Side-chain changes in a nanobody directed at a bacterial GIY-YIG domain-containing protein

The site on this bacterial GIY-YIG domain-containing protein poses a mixed chemical problem: a binder must pair with an exposed strand backbone while accommodating hydrophobic side chains flanked by charges of both signs. All structures and binding effects described here are computed, not measured.

Target sequence: MYYLYILKSGEDNRLYIGQTKDVEKRLLRHNLGMVKATRNRRPFELIFCKEYVTRKDAVKIERYLKSLKGGVQFNEVLKRWGVAKW

Starting nanobody: QVQLVESGGGLVQAGGSLRLSCAVSGRTSNIKSMGWFRQAPGKEREFVATIRWSDGNTLYADSVKGRFTISRDTAKNMVFLQMNSLKIEDTALYYCAVSDVQTDRPSPRAALYNYWGQGTQVTVSS

Predicted complex (target, then binder):
Amino acid sequence: MYYLYILKSGEDNRLYIGQTKDVEKRLLRHNLGMVKATRNRRPFELIFCKEYVTRKDAVKIERYLKSLKGGVQFNEVLKRWGVAKW
Amino acid sequence: QVQLVESGGGLVQAGGSLRLSCAVSGRTSNIKSMGWFRQAPGKEREFVATIRWSDGNTLYADSVKGRFTISRDTAKNMVFLQMNSLKIEDTALYYCAVSDVQTDRPSPRAALYNYWGQGTQVTVSS
Repeated sequence: MYYLYILKSGEDNRLYIGQTKDVEKRLLRHNLGMVKATRNRRPFELIFCKEYVTRKDAVKIERYLKSLKGGVQFNEVLKRWGVAKW
Repeated sequence: QVQLVESGGGLVQAGGSLRLSCAVSGRTSNIKSMGWFRQAPGKEREFVATIRWSDGNTLYADSVKGRFTISRDTAKNMVFLQMNSLKIEDTALYYCAVSDVQTDRPSPRAALYNYWGQGTQVTVSS
């Protein structure tokens, strides 16, 4: 199983979108500063997780969400998934 | 921030029934799901059942389907596990758990549950 996950930064209140096989391990790596892109935005909390059967599908949705650049369509997807606020 | 108190465990003969309760206090506004997990001595913790808080959708482990029923009372911030037709193999310490992580469907993944109770013992005898 592969996962799309969304983190919220405690530093800037902005979201981070990723995919992984192991959400718990990946969140720990972010909060330990082991991911360069997120090191200066710690701490993070996990706010959303969605299962996918294949890595290809998880990567596809990750790319799609990132392509929306936090705009109106991005917010509509999160609302549909039940993410009320961040 | 969130505290969980389980009750209702005990000793029961095989074929019997028990009802577990779990009350949640503290910051309850972010509850996204509640679930039950269990751990027998020398075994890994396993998923039993979960209920999504927003709509009451449920998921059960295959080993308990048709015998166990999870339900919720959102007004009282409680979750329940009705356990019928109990088997010796159901003997375990039962944990209530809360998740504040939104998912698109109920999830059996223990890693998504970030608050846990102390557990209540269920012992099924022959």

Numbering is sequential along each chain, without an antibody scheme. The nanobody engages through CDR3, where the backbone of Q102 hydrogen-bonds to that of target strand residues I47 and C49. Mutations are all in the binder and lie in CDR3 unless noted. Each mutant is made from, and compared with, the best design so far, called the template.

The first mutant combines Q to L at position 102 with T to I at position 103. Besides pairing with the strand, Q102 lies against target F48, G82 and V83, while T103 rests on C49. The mutant looks like a large step backward in predicted binding. It cannot be placed reliably on the target; one or both hydrophobic replacements may disturb the strand pairing.

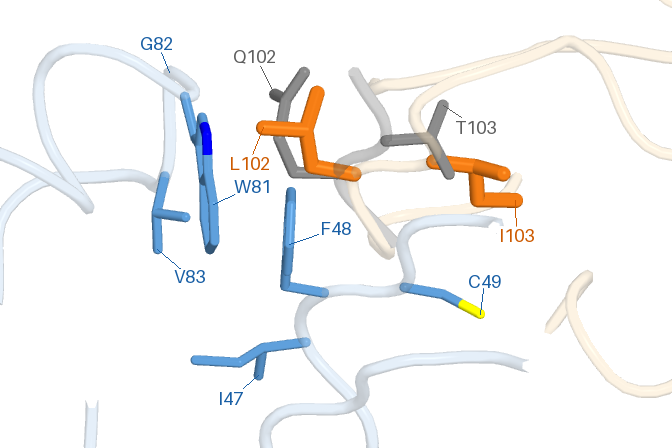
Q to L at position 102 and T to I at position 103 near target I47, F48 and C49, with old side chains gray, new ones orange and target residues blue. Throughout, dashed lines are the polar contacts of just the one model drawn; some don't hold up in repeat predictions, and the text doesn't count them.

D to E at position 104 lengthens the acid that forms a salt bridge with target K50. In short, the prediction is far worse. No dependable complex emerges although the charge is conserved, suggesting that side-chain length matters here.

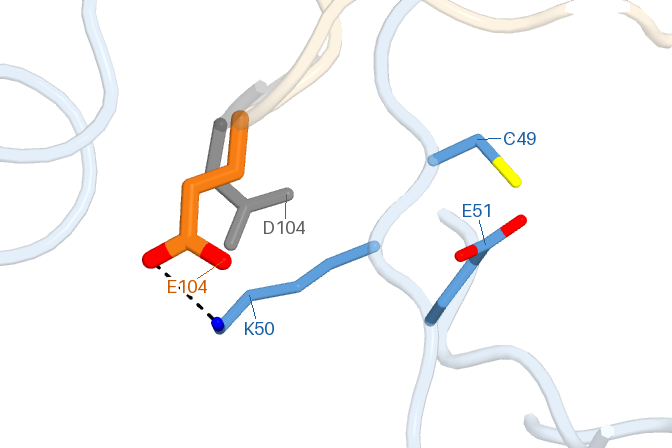
D to E at position 104, beside target C49, K50 and E51.

Q to T at position 102, T to R at position 103 and D to H at position 104 replace the residues meeting target F48, C49 and K50, respectively. The result is much weaker predicted binding. The binding mode becomes uncertain; removing an acid and adding a base near K50 is plausibly unfavorable, though no mutation is isolated.

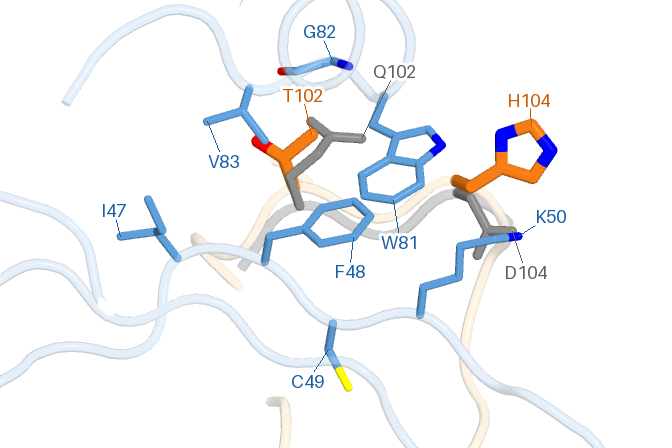
Q to T at position 102 and D to H at position 104, overlaid on the template pose near target F48, C49 and K50.

Another mutant carries V to T at position 101, T to L at position 103 and R to F at position 109. V101 sits against target L46 and F48, T103 against C49, and R109 hydrogen-bonds to Y3. This looks like a major computed setback. No convincing arrangement is found, perhaps because threonine brings polarity to a hydrophobic contact and phenylalanine cannot supply the hydrogen bond.

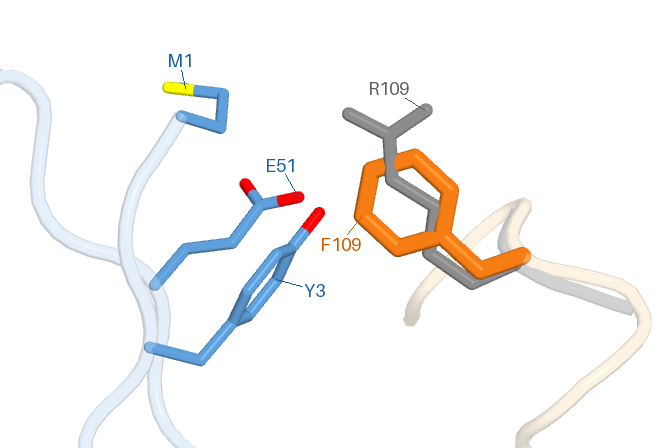
R to F at position 109, overlaid on the template pose near target M1, Y3 and E51.

D to E at position 100 extends a residue with no persistent target contact. In a word, predicted binding is better. E100 only grazes target L46 and I47, which hardly explains the gain. This mutant becomes the template.

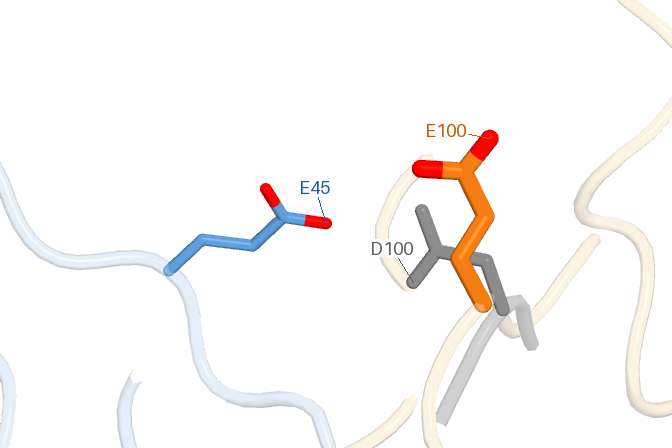
D to E at position 100, with target E45.

T to P at position 103 alters the residue resting on target C49. It produces far weaker modelled binding. The complex is poorly defined; proline restricts the backbone and lacks an amide hydrogen, which may be disruptive beside the strand pairing.

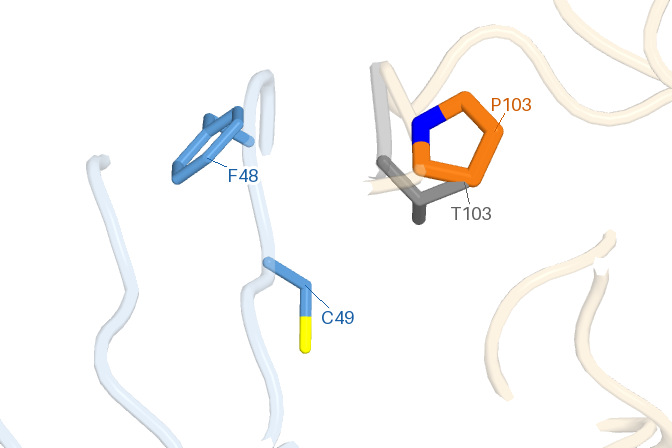
T to P at position 103, beside target F48 and C49.

T to S at position 103 removes just a methyl group from the same C49 contact. The mutant looks like a large predicted loss. It has no reliable placement despite retaining the hydroxyl, so threonine's branched shape probably supports the contact or the local backbone conformation.

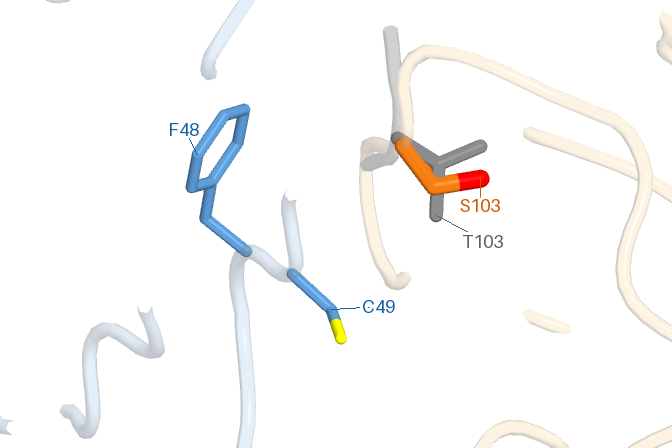
T to S at position 103, beside target F48 and C49.

D to L at position 104 exchanges the partner of target K50 for a hydrophobic residue of similar shape. The computed verdict is much worse. The docking is unresolved, and since leucine cannot form a salt bridge, shape alone appears insufficient.

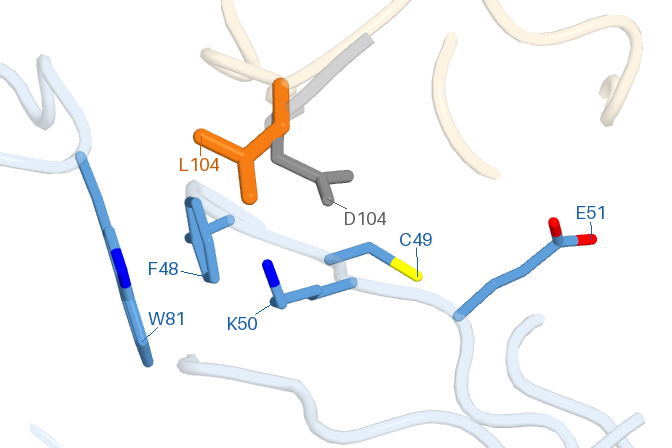
D to L at position 104, near target K50, E51 and W81.

E to N at position 100, V to F at position 101 and D to N at position 104 come together. The original residues respectively brush target L46 and I47, rest on L46 and F48, and pair with K50. They yield far weaker predicted binding. No trustworthy complex forms; lost charge and aromatic crowding are both possible causes.

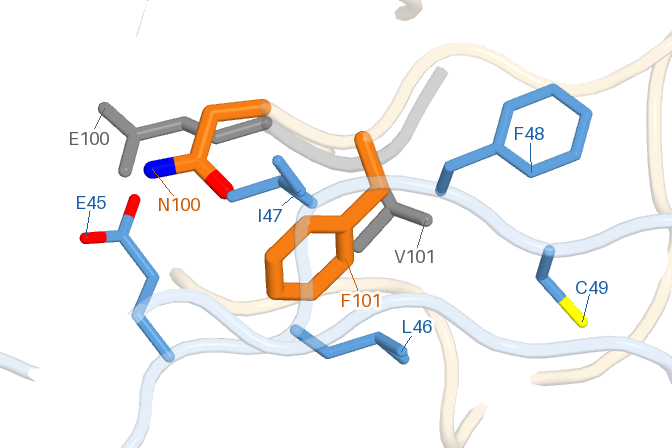
V to F at position 101 and E to N at position 100, overlaid on the template pose near target L46, I47 and F48.

The next mutant has N to S at position 30 in CDR1, E to N at position 100 and P to T at position 108. Only E100 touches the target, lightly, at L46 and I47. The prediction looks like a step backward. None of the new residues holds a contact; surrendering the earlier gain at position 100 may contribute.

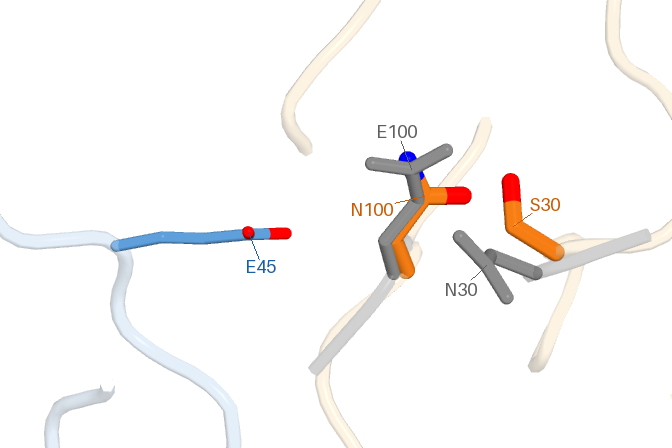
E to N at position 100 and N to S at position 30, with target E45.

K to R at position 32 in CDR1 accompanies E to Y at position 100 and D to N at position 104. K32 has no stable contact, E100 skims target L46 and I47, and D104 pairs with K50. Overall, predicted binding is far worse. R32 hydrogen-bonds to the target G82 backbone, Y100 grazes E45 and I47, and N104 merely brushes C49. Binder R27 gains a salt bridge with E45, V101 meets I47, and N114 hydrogen-bonds to the L46 backbone. These additions apparently cannot offset losing both the K50 salt bridge and the hydrogen bond from R109 to target Y3.

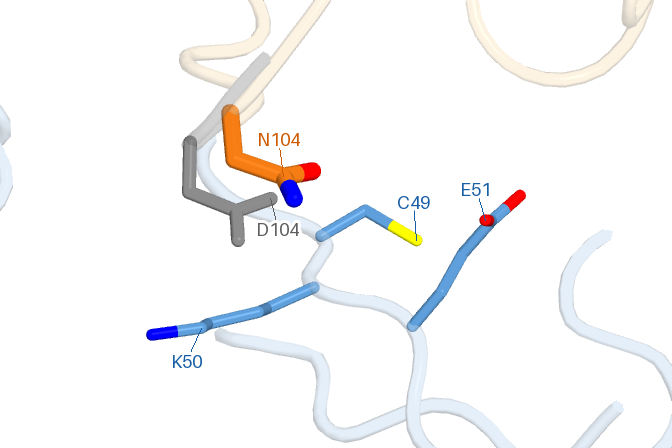
D to N at position 104, beside target C49, K50 and E51.

K to R at position 32 is then paired with L to I at position 112. K32 has no regular partner, whereas L112 leans on target C49. The outcome is weaker computed binding. R32 just reaches target A84, while I112 and the unchanged T103 both lose C49, suggesting that coverage of this cysteine matters.

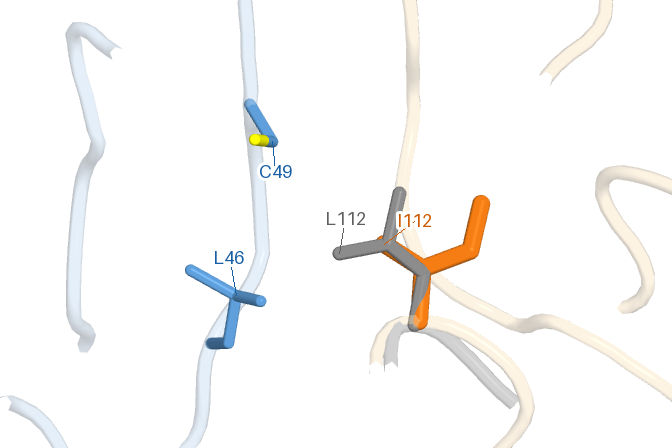
L to I at position 112, near target L46 and C49.

D to N at position 104 and A to L at position 111 change the residues contacting target K50 and helix residue E24, respectively. The mutant looks like a severe predicted setback. Its position is uncertain; neutralizing D104 is a likely contributor, leaving the effect of L111 unknown.

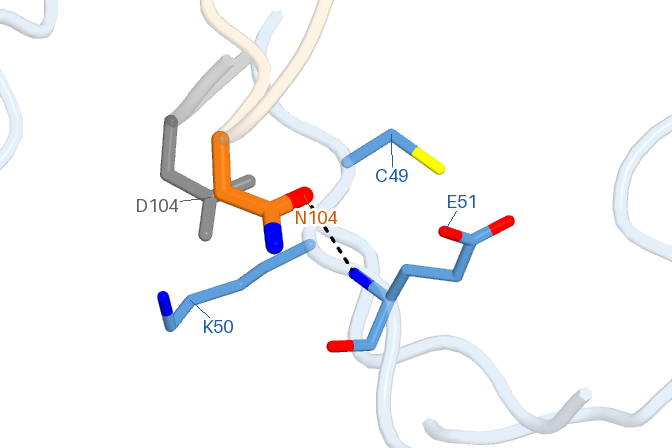
D to N at position 104, with target C49, K50 and E51.

V to L at position 101 enlarges the residue lying on target L46 and F48. Put briefly, the prediction is much worse. No well-defined complex remains although hydrophobicity is preserved, so valine's compact, strand-favoring shape probably matters.

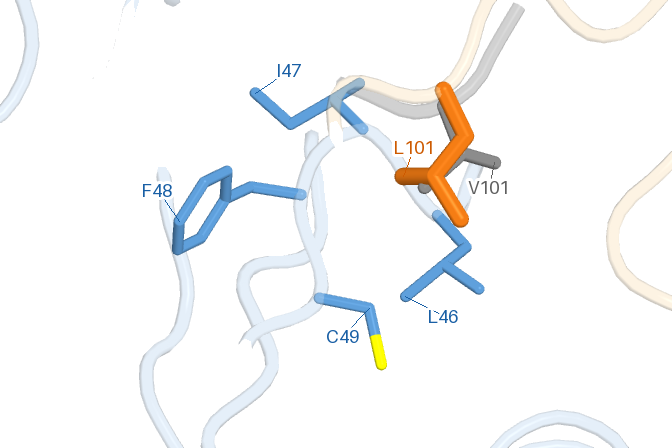
V to L at position 101, near target L46, I47 and F48.

P to S at position 108 joins A to W at position 111. P108 has no sustained contact, and A111 touches only target E24. The pair produces much tighter predicted binding. S108 stays clear of the target, but W111 spreads across Y3, V23, E24 and C49. Binder R109 gains a salt bridge with E51 and keeps its hydrogen bond to Y3, while no longer lying against that residue. The indole probably covers surface between helix and strands that alanine leaves open, although serine may also help by relaxing the loop. Both mutations enter the template.

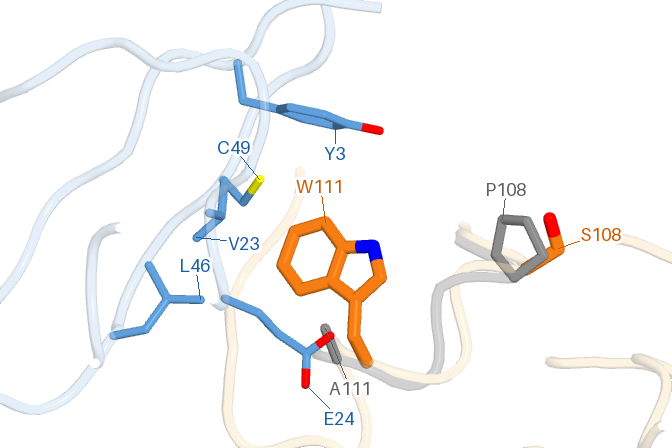
A to W at position 111 and P to S at position 108, near target Y3, V23, E24 and C49.

A further mutant combines D to E at position 104, S to H at position 107 and R to H at position 109. D104 pairs with target K50, S107 grazes E51, and R109 bonds to Y3 and E51. This looks like a large step backward in the model. E104 retains the K50 salt bridge, H107 rests on E51, and H109 hydrogen-bonds to Y3 but loses the E51 salt bridge. That loss may contribute, as may the longer acid, which was unfavorable alone.

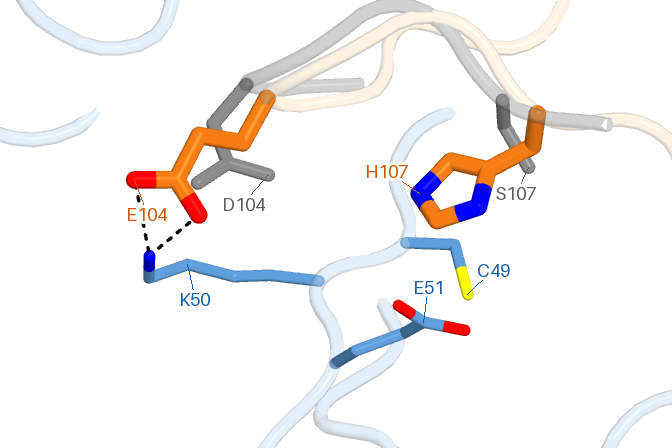
D to E at position 104 and S to H at position 107, beside target C49, K50 and E51.

D to S at position 55 in CDR2 comes with E to S at position 100 and W to A at position 111. Neither acid holds a contact in this template, while W111 spans target Y3, V23, E24 and C49. In sum, predicted binding is far worse. S55 remains unengaged, S100 brushes target E45 and I47, and R109 settles back against Y3. A111 retains only E24, which supports, without isolating, a major role for tryptophan.

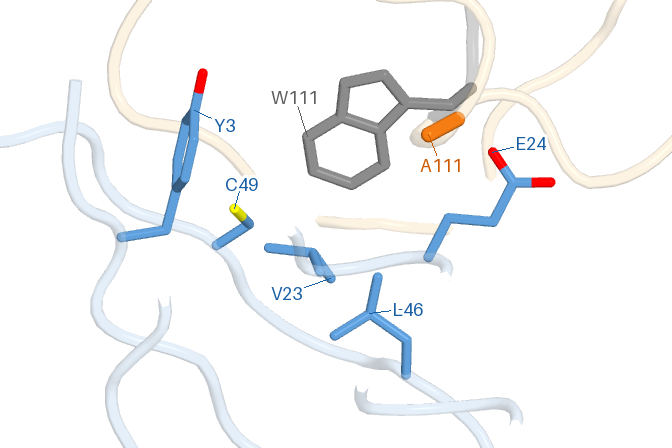
W to A at position 111, near target Y3, V23, E24 and C49.

R to L at position 52 in CDR2, A to E at position 110 and N to K at position 114 replace residues without lasting target contacts. They produce tighter predicted binding. The replacements make no steady contacts either, but W111 now also reaches target L46. An indirect adjustment of the loop is possible, though the contacts cannot assign credit. All three are retained.

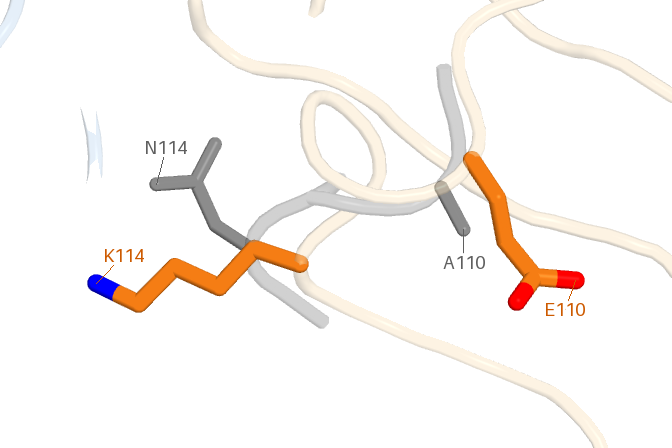
N to K at position 114 and A to E at position 110, with no target residue close enough to draw.

This mutant is the best design overall, with a confidently modelled interface and far better predicted binding than the start. It carries the new residues L52, E100, S108, E110, W111 and K114, and its D104 also contacts target W81.

Final nanobody: QVQLVESGGGLVQAGGSLRLSCAVSGRTSNIKSMGWFRQAPGKEREFVATILWSDGNTLYADSVKGRFTISRDTAKNMVFLQMNSLKIEDTALYYCAVSEVQTDRPSSREWLYKYWGQGTQVTVSS

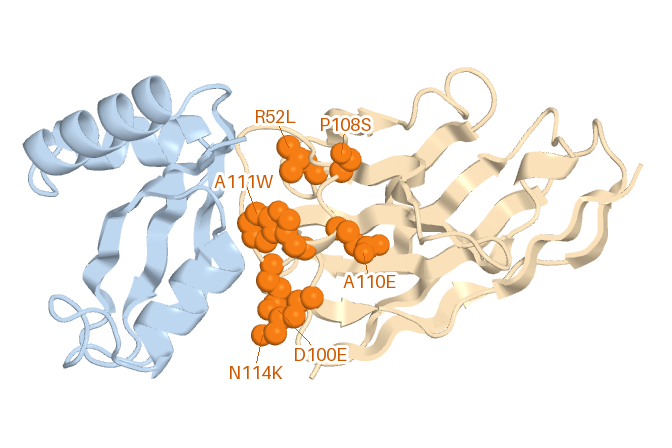
The final complex, with the target pale blue, the binder pale orange and side chains differing from the start as orange spheres.

The predictions favor a binder that preserves its strand-binding segment: compact V101 against target L46 and F48, Q102 backbone-paired with I47 and C49, branched T103 on C49, and the short acid D104 opposite K50. Beyond it, they favor R109 linking target Y3 and E51, and a broad aromatic, W111, covering Y3, V23, E24, L46 and C49, although evidence for positions 102, 109 and 111 comes only from combined mutations. Glutamate is preferred to aspartate at position 100, for unclear reasons. They disfavor neutralizing or lengthening D104, losing coverage of target C49, and even conservative replacements at binder positions 101 and 103.